# Side-chain requirements for a minibinder against a DUF1330 protein

The target was a DUF1330 domain-containing protein from Pseudomonadota, and the sequence used may represent a single domain of it.

Target sequence: MYVMLTQKLSKGFKSWKAMAEANADKIKGFNGKILYAGSHAEDDNSMVVIMHYESKEGLMAFKNDEELTKARQEAGALTETTVLTILSDDALMDFPS

The starting design was an 88-residue minibinder: GVPMLPDHLKDFVEMLKKAEPALAREYPGISKDEVVKKLEGAGTYEEALEVLLNVVKKNIPEGSKAAQYETNQFRDLAQVEKVDALNQ

Structure prediction before any mutation:
């Protein structure tokens, strides 16, 4: 399941990135993978993330995990602004390689 | 709206049950059995989502960051279940 997440930040992308790196084991435990994460070139507080989860259960475990949600919020994620979009399973990535 | 199949409603209810500890902790006094009963009466994902949004409206101040957050969580759950149903 491919997922796009867009979100506003209060502390810029570097802070969010460090939080994501510090929680890699938890993301892996949800069978999730960050395929891309970055901010807008002209707004470091507007973030786009593309993820893959092996199942809907892993995605919902990510969204429902209280410790990770707190860590995201402490790193500056404005979780009330999150927009989650489910993407098609047919994807073109890393092309041309 | 997209017709809700009974088996996909069961999956939706099961996902809610997995979130149960967080839901119970955030919404004191919610009758889980009453919410489940209302969800079982829903014929579309939109009707089921309205049940969940009504729970938020009754328990969290309208316009708060917490209300926005929980509303988004239920919309995401409904989107996930709707897409999963369409892929069956």
């Amino acid at each position: 399941m491919y997922v796009m997440l867009t979100q506003k930040l209060s502390k810029g992308f570097k802070s969010w990135k460090a939080m994501a790196e510090a929680n890699a084991d938890k993301i892996k435990g949800f069978n999730g993978k960050i395929l891309y994460a970055g901010s807008h070139a002209e707004d470091d507080n507007s973030m786009v993330v593309i993820m893959h989860y092996e199942s809907k259960e892993g995605l919902m475990a990510f969204k429902n995990d209280e410790e990770l949600t707190k860590a995201r919020q402490e790193a500056g994620a404005l979780t009330e602004t999150t927009v989650l979009t489910i993407l098609s399973d047919d994807a073109l990535m890393d092309f041309p390689s | 709206g997209v017709p809700m199949l009974p088996d996909h409603l069961k999956d939706f209810v099961e996902m809610l049950k997995k979130a149960e500890p967080a839901l119970a902790r955030e919404y004191p006094g919610i009758s889980k059995d009453e919410v489940v009963k209302k969800l079982e009466g829903a014929g579309t994902y939109e009707e089921a989502l309205e049940v969940l949004l009504n729970v938020v409206k009754k328990n969290i101040p309208e316009g708060s960051k917490a209300a926005q957050y929980e509303t988004n969580q239920f919309r995401d759950l409904a989107q996930v279940e709707k897409v999963d149903a369409l892929n069956q």

The site on the target comprised helical residues between K56 and T69, the helical pair T79 and E80, strand residues M1, L84 and I86, and loop residues T82, L87, S88 and D89. All structures and outcomes described here were computed, and none was confirmed by experiment.

## Helix 1 and the surface around target M60

The starting design could not be placed reliably on the target. The first step, A19Y in binder helix 1, was predicted to leave it binding far more tightly. The tyrosine lay against target E57, M60 and A61 and hydrogen-bonded to the E57 backbone, while its own backbone bonded to target N64. A large ring with a polar tip plausibly supplied an anchor that a methyl group could not. This variant became the running best.

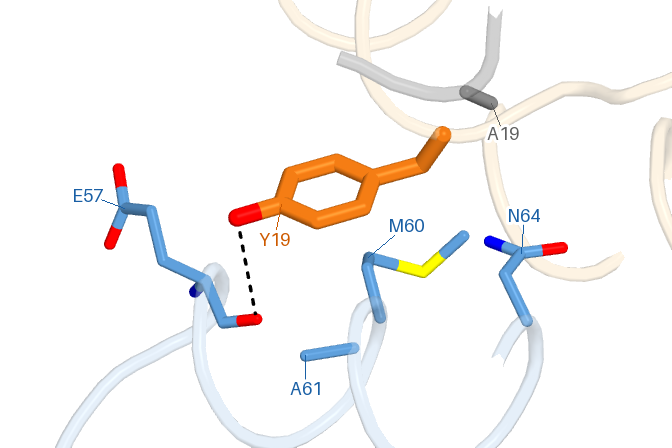
A19Y beside target E57, M60, A61 and N64, with the old side chain in gray, the new one in orange and target residues in blue. Each close-up shows one of several predicted models, with close polar atoms joined by dashes; only those that persist from model to model count as bonds in the text.

## Contacts with the target's helices

D76E, in binder helix 4, was computed to be unfavorable for binding. The aspartate had both packed against target K63 and formed a salt bridge with it. Glutamate kept the bridge but rested on target L84 instead. Binder K18 gained a hydrogen bond to the target N64 backbone, whereas binder Q73 lost its bonds to K63 and N64, suggesting that the extra methylene disturbed the neighboring polar network.

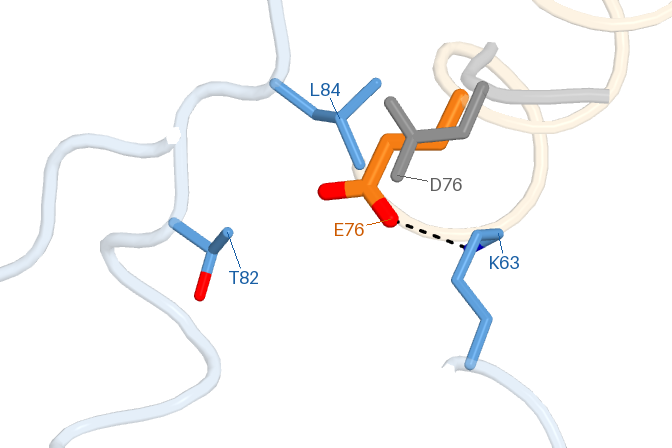
D76E with target K63, T82 and L84.

The expected effect of N72Q on affinity was strongly detrimental. Binder N72, in helix 4, had hydrogen-bonded to the backbone of target E80, and with glutamine no reliable complex emerged. Since both residues carry an amide, the distance to that backbone probably mattered.

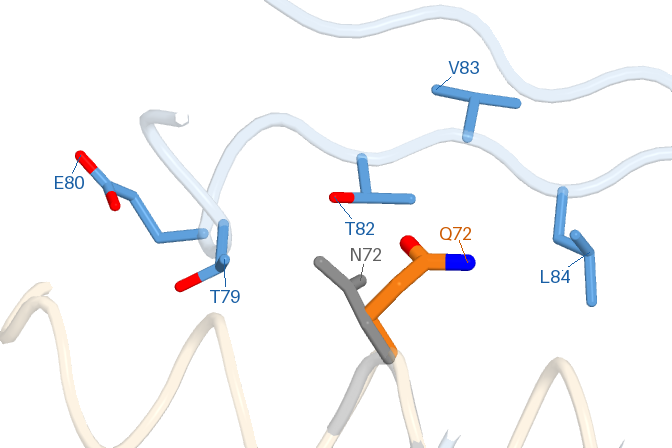
N72Q with target T79, E80, T82, V83 and L84.

Predicted binding after E20W, in helix 1, was greatly reduced. The glutamate had only grazed target N64, yet the variant had no well-defined placement. So slight a contact did not explain the loss, although the bulky indole may have been hard to accommodate.

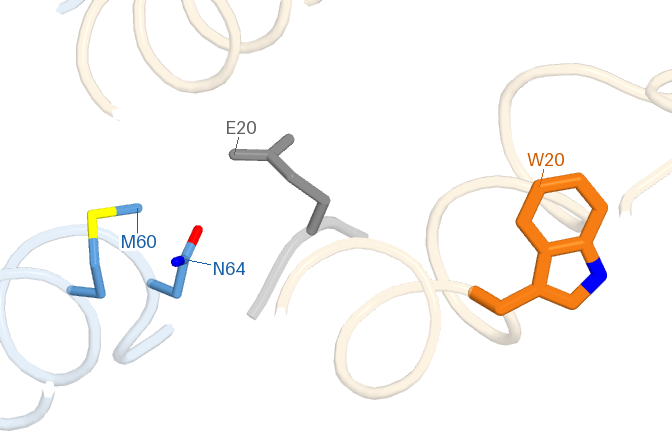
E20W laid onto the earlier design's pose, near target M60 and N64.

Our calculations indicated that K65G strongly disfavored complex formation. The helix 4 lysine had lain against target E80 and paired with its charge, and without it the binder's position became uncertain. Glycine removes that pairing and also tends to destabilize helices, so either effect could have contributed.

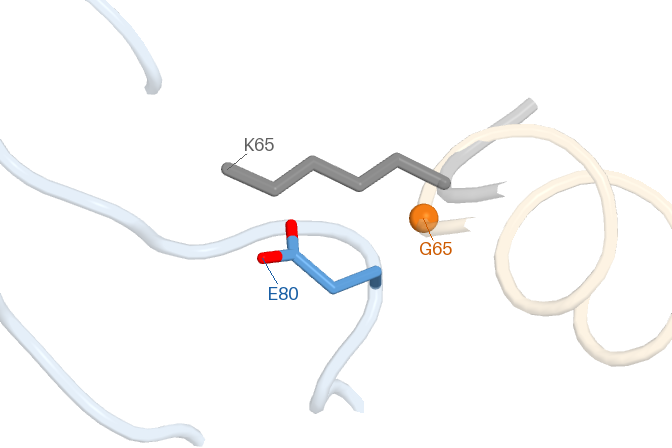
K65G opposite target E80.

What L77W produced in the model was weaker binding. Both leucine and tryptophan at this helix 4 position packed against target M60. New hydrogen bonds joined binder H8 to target K56 and binder N72 to the target T82 backbone, so the contacts gave no clear reason for the decline. The smaller leucine may simply have fitted better.

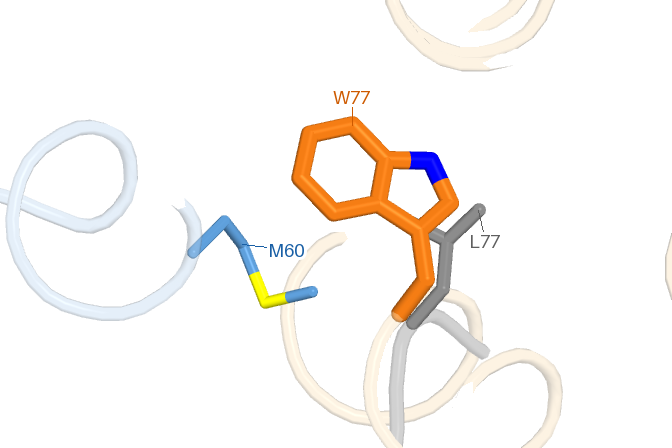
L77W beside target M60.

Q68K, also in helix 4, was predicted to leave the binder holding the target far less tightly. The glutamine had made only marginal contact with target E80. Lysine might have complemented that acid, but no dependable binding mode was found. One possibility is that a second positive charge, a turn away from binder K65, was poorly tolerated.

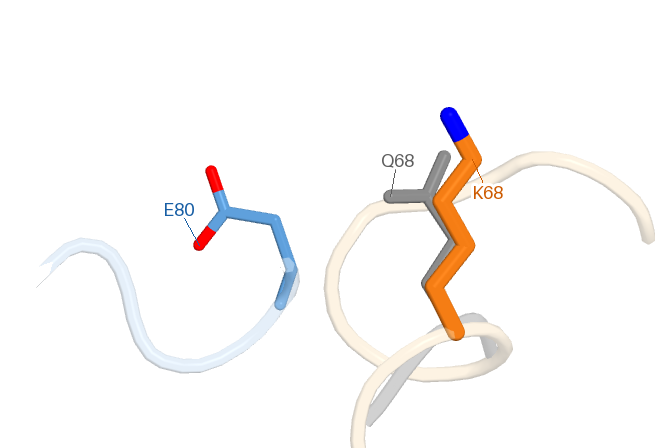
Q68K near target E80.

N72Y was modelled as highly unfavorable for binding. It removed the asparagine that bonded to the target E80 backbone and left the complex ill-defined. Together with N72Q, this suggested that the position suited a short polar group and had little room for anything larger.

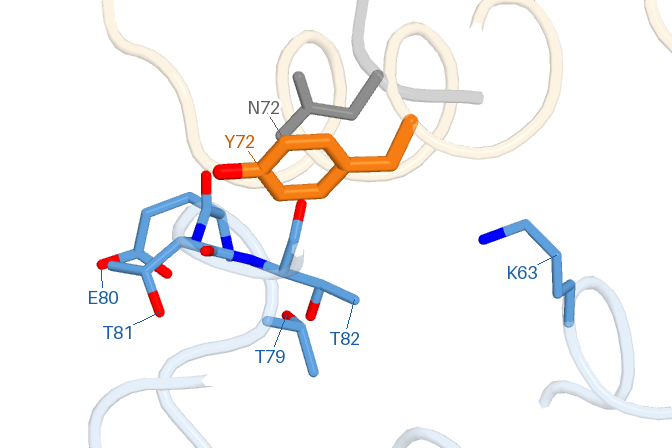
N72Y laid onto the earlier design's pose, with target K63 and T79 through T82.

The computed effect of Q73P on affinity was severely detrimental. Binder Q73, in helix 4, had hydrogen-bonded to the backbone and side chain of target K63 and to target N64. The variant could not be positioned with confidence, consistent with proline lacking the side-chain amide and tending to distort a helix.

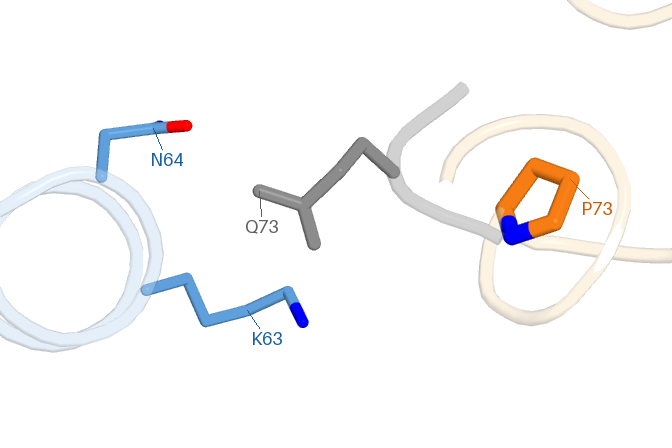
Q73P laid onto the earlier design's pose, beside target K63 and N64.

Predicted binding after Q73F was also sharply reduced, again without a credible arrangement of the two chains. Phenylalanine is more compatible with a helix than proline, but its ring cannot reproduce the glutamine's hydrogen bonds. Helix distortion alone was therefore unlikely to account for this position's sensitivity.

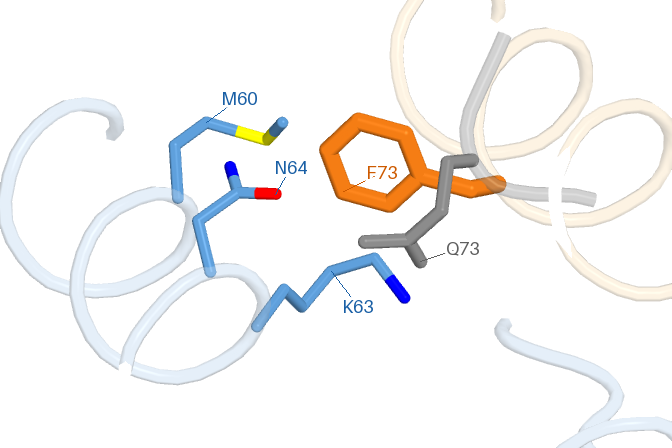
Q73F laid onto the earlier design's pose, with target M60, K63 and N64.

Our calculations indicated that E81D, in helix 4, strongly disfavored association. The glutamate had packed against target K56 and formed a salt bridge with it, whereas aspartate gave no reliable complex. The charge was unchanged, which pointed to the shorter reach or lower helix propensity of aspartate.

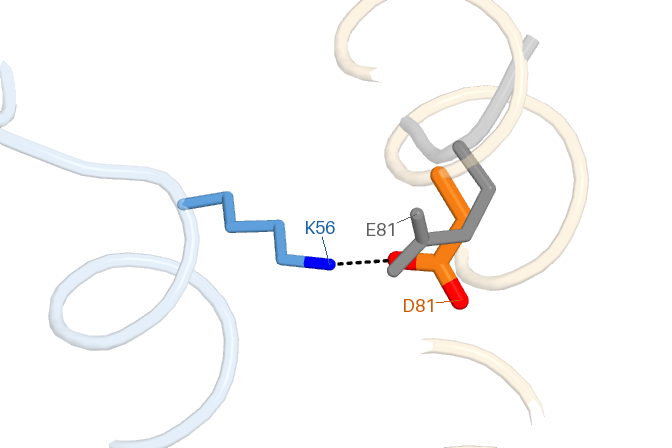
E81D opposite target K56.

What L77E produced was much weaker predicted binding. With the leucine that had rested on target M60 replaced, the binder had no settled position, plausibly because burying a carboxylate against methionine is costly. Read alongside L77W, the result favored a nonpolar side chain of moderate size.

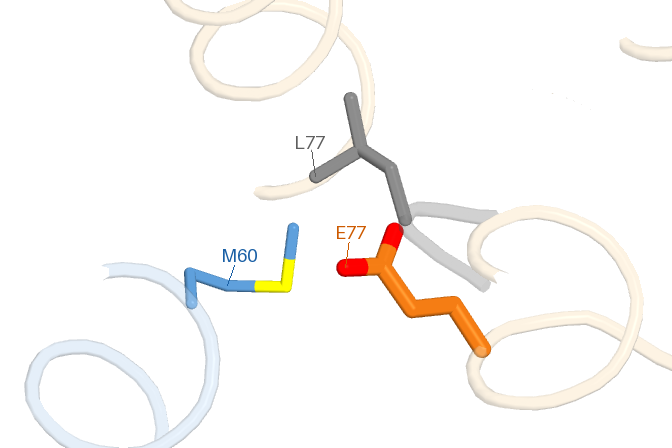
L77E laid onto the earlier design's pose, beside target M60.

According to the model, Q73K left the binder attached far less tightly, and its placement was uncertain. Glutamine can both donate and accept hydrogen bonds, whereas lysine only donates and would bring a like charge toward target K63. All three replacements thus suggested a need for the neutral amide. The running best still carried A19Y alone.

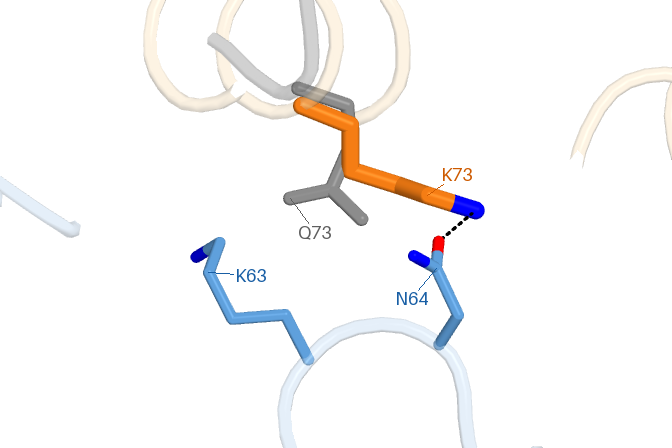
Q73K with target K63 and N64.

## The C-terminal end of helix 4

N87R was predicted to be favorable for binding. The binder's asparagine had scarcely reached target D89. Arginine packed against that residue, formed a salt bridge with it and hydrogen-bonded to the backbone of target L87. Its length and positive charge appeared well matched to this acidic loop, and the mutation was carried forward.

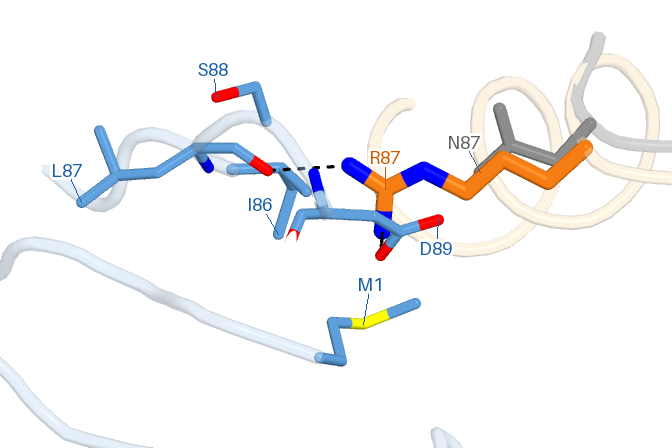
N87R with target M1, I86, L87, S88 and D89.

The expected effect of E81M on affinity was beneficial. Methionine kept the packing against target K56 but gave up the salt bridge. Elsewhere, binder Q79 lost hydrogen bonds to the backbones of target L84 and I86, and binder D11 approached the like charge of target E57. These changes did not explain the gain, but comparison with E81D suggested that a long, helix-compatible side chain mattered more here than charge. The running best became A19Y/E81M/N87R.

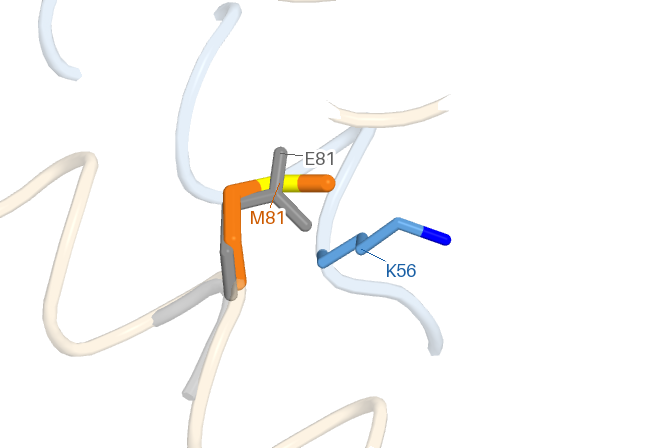
E81M beside target K56.

## Positions in and around the binding face

Modelled binding after L16F, in helix 1, was improved. Neither residue made persistent contact with the target. Binder D11 lost both its salt bridge with target K56 and its unfavorable proximity to target E57, and binder Q73 lost its bond to target N64. The ring may have acted indirectly by adjusting packing within the binder. L16F joined the running best.

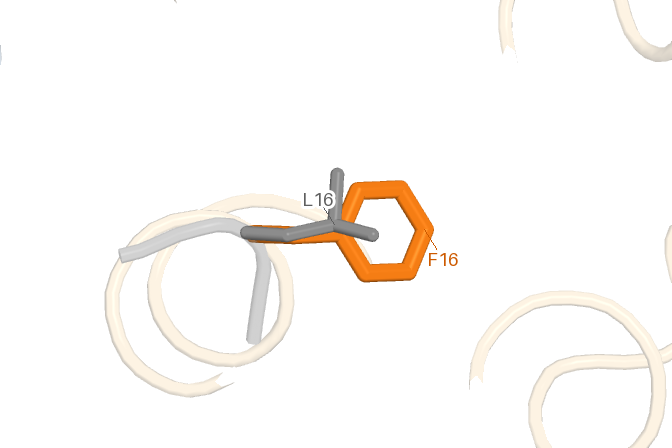
L16F, with no target residue close enough to be drawn.

Our calculations indicated that D76S strongly disfavored complex formation. Serine still touched target K63 but could not form the salt bridge, and binder Y19 lost a hydrogen bond that it had by then made to the target A61 backbone. Bonds gained from binder N72 to the target T82 backbone, and from binder Q79 to the target L84 and I86 backbones, did not compensate. With D76E, this implied that both the charge and the length of aspartate mattered.

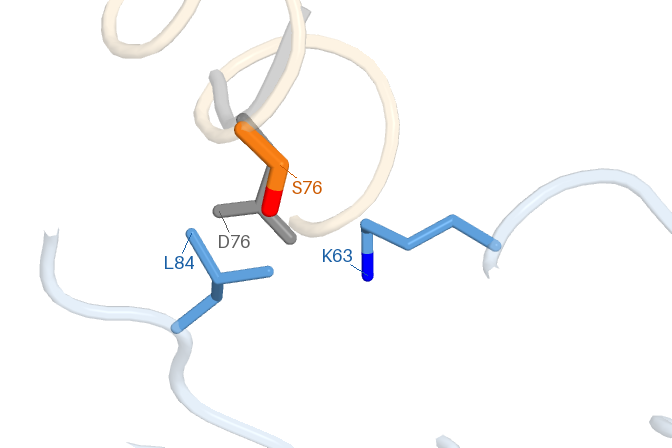
D76S with target K63 and L84.

What E70W produced in the prediction was weaker binding. Neither side chain at this helix 4 position engaged the target consistently, and binder Q73 regained its bond to target N64. The contacts therefore left the decline unexplained.

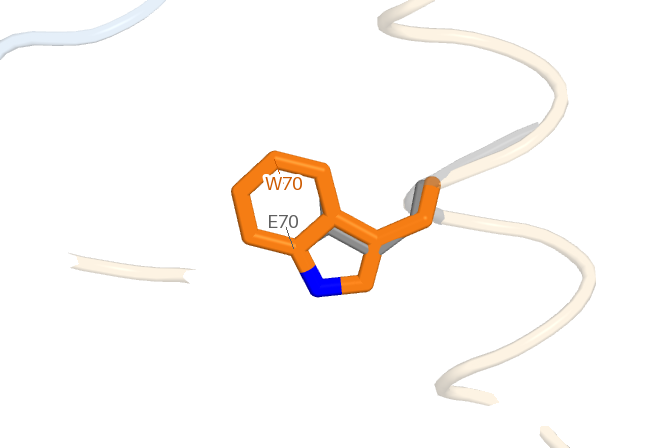
E70W, with no target residue near enough to be shown.

Y27H, in a binder loop, was predicted to leave the binder holding the target much less tightly. Neither residue had a lasting target contact, but the bond from binder Y19 to the target A61 backbone disappeared. Y27 may have supported the fold that presented helix 1. As in the previous two steps, the mutation was not retained.

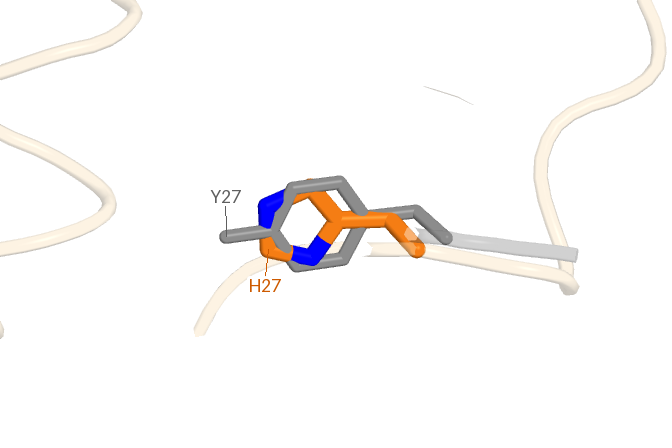
Y27H, with no target residue within drawing distance.

## The interface as a whole

The best design overall was L16F/A19Y/E81M/N87R. It had a confidently modelled interface and was predicted to bind far better than the starting design.

Final sequence: GVPMLPDHLKDFVEMFKKYEPALAREYPGISKDEVVKKLEGAGTYEEALEVLLNVVKKNIPEGSKAAQYETNQFRDLAQVMKVDALRQ

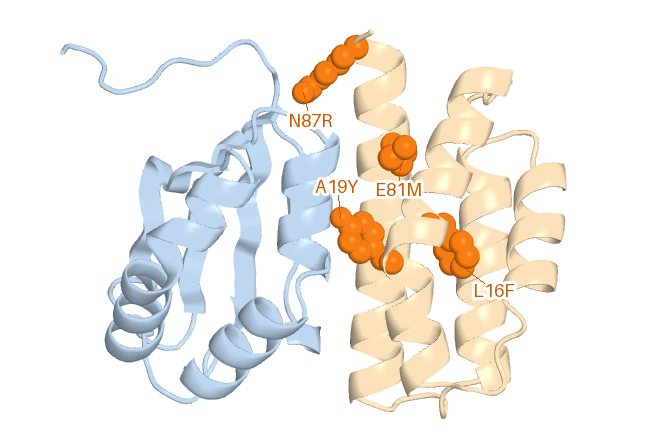
The whole final complex, with the target in pale blue, the binder in pale orange and the side chains of L16F/A19Y/E81M/N87R as orange spheres.

The predictions favored a nonpolar center around target M60. Binder Y19 supplied a ring with a hydrogen-bonding hydroxyl, L77 a medium-sized aliphatic group, and M81 a long side chain against target K56. Binder M15 and V80 also covered M60, and Q79, V80 and V83 met target I86, although these positions were not varied.

Around that center, the predictions favored polar side chains of particular lengths: asparagine at binder position 72 for the target E80 backbone, glutamine at 73 and aspartate at 76 for target K63, lysine at 65 beside target E80, and arginine at 87 for target D89. Untested salt bridges also linked binder R25 to target E66 and binder D84 to target K56. Away from direct contact, phenylalanine at binder position 16 and tyrosine at 27 were preferred.

The predictions argued against enlarging binder residues 72, 76 or 77, shortening 81, replacing the amide at 73, removing the charge at 76, or placing an acid against target M60. They also disfavored glycine at 65, lysine at 68 and tryptophan at 20 or 70. Additional hydrogen bonds did not by themselves signal better predicted binding, which appeared to depend more on how each side chain's size and chemistry fitted its surroundings.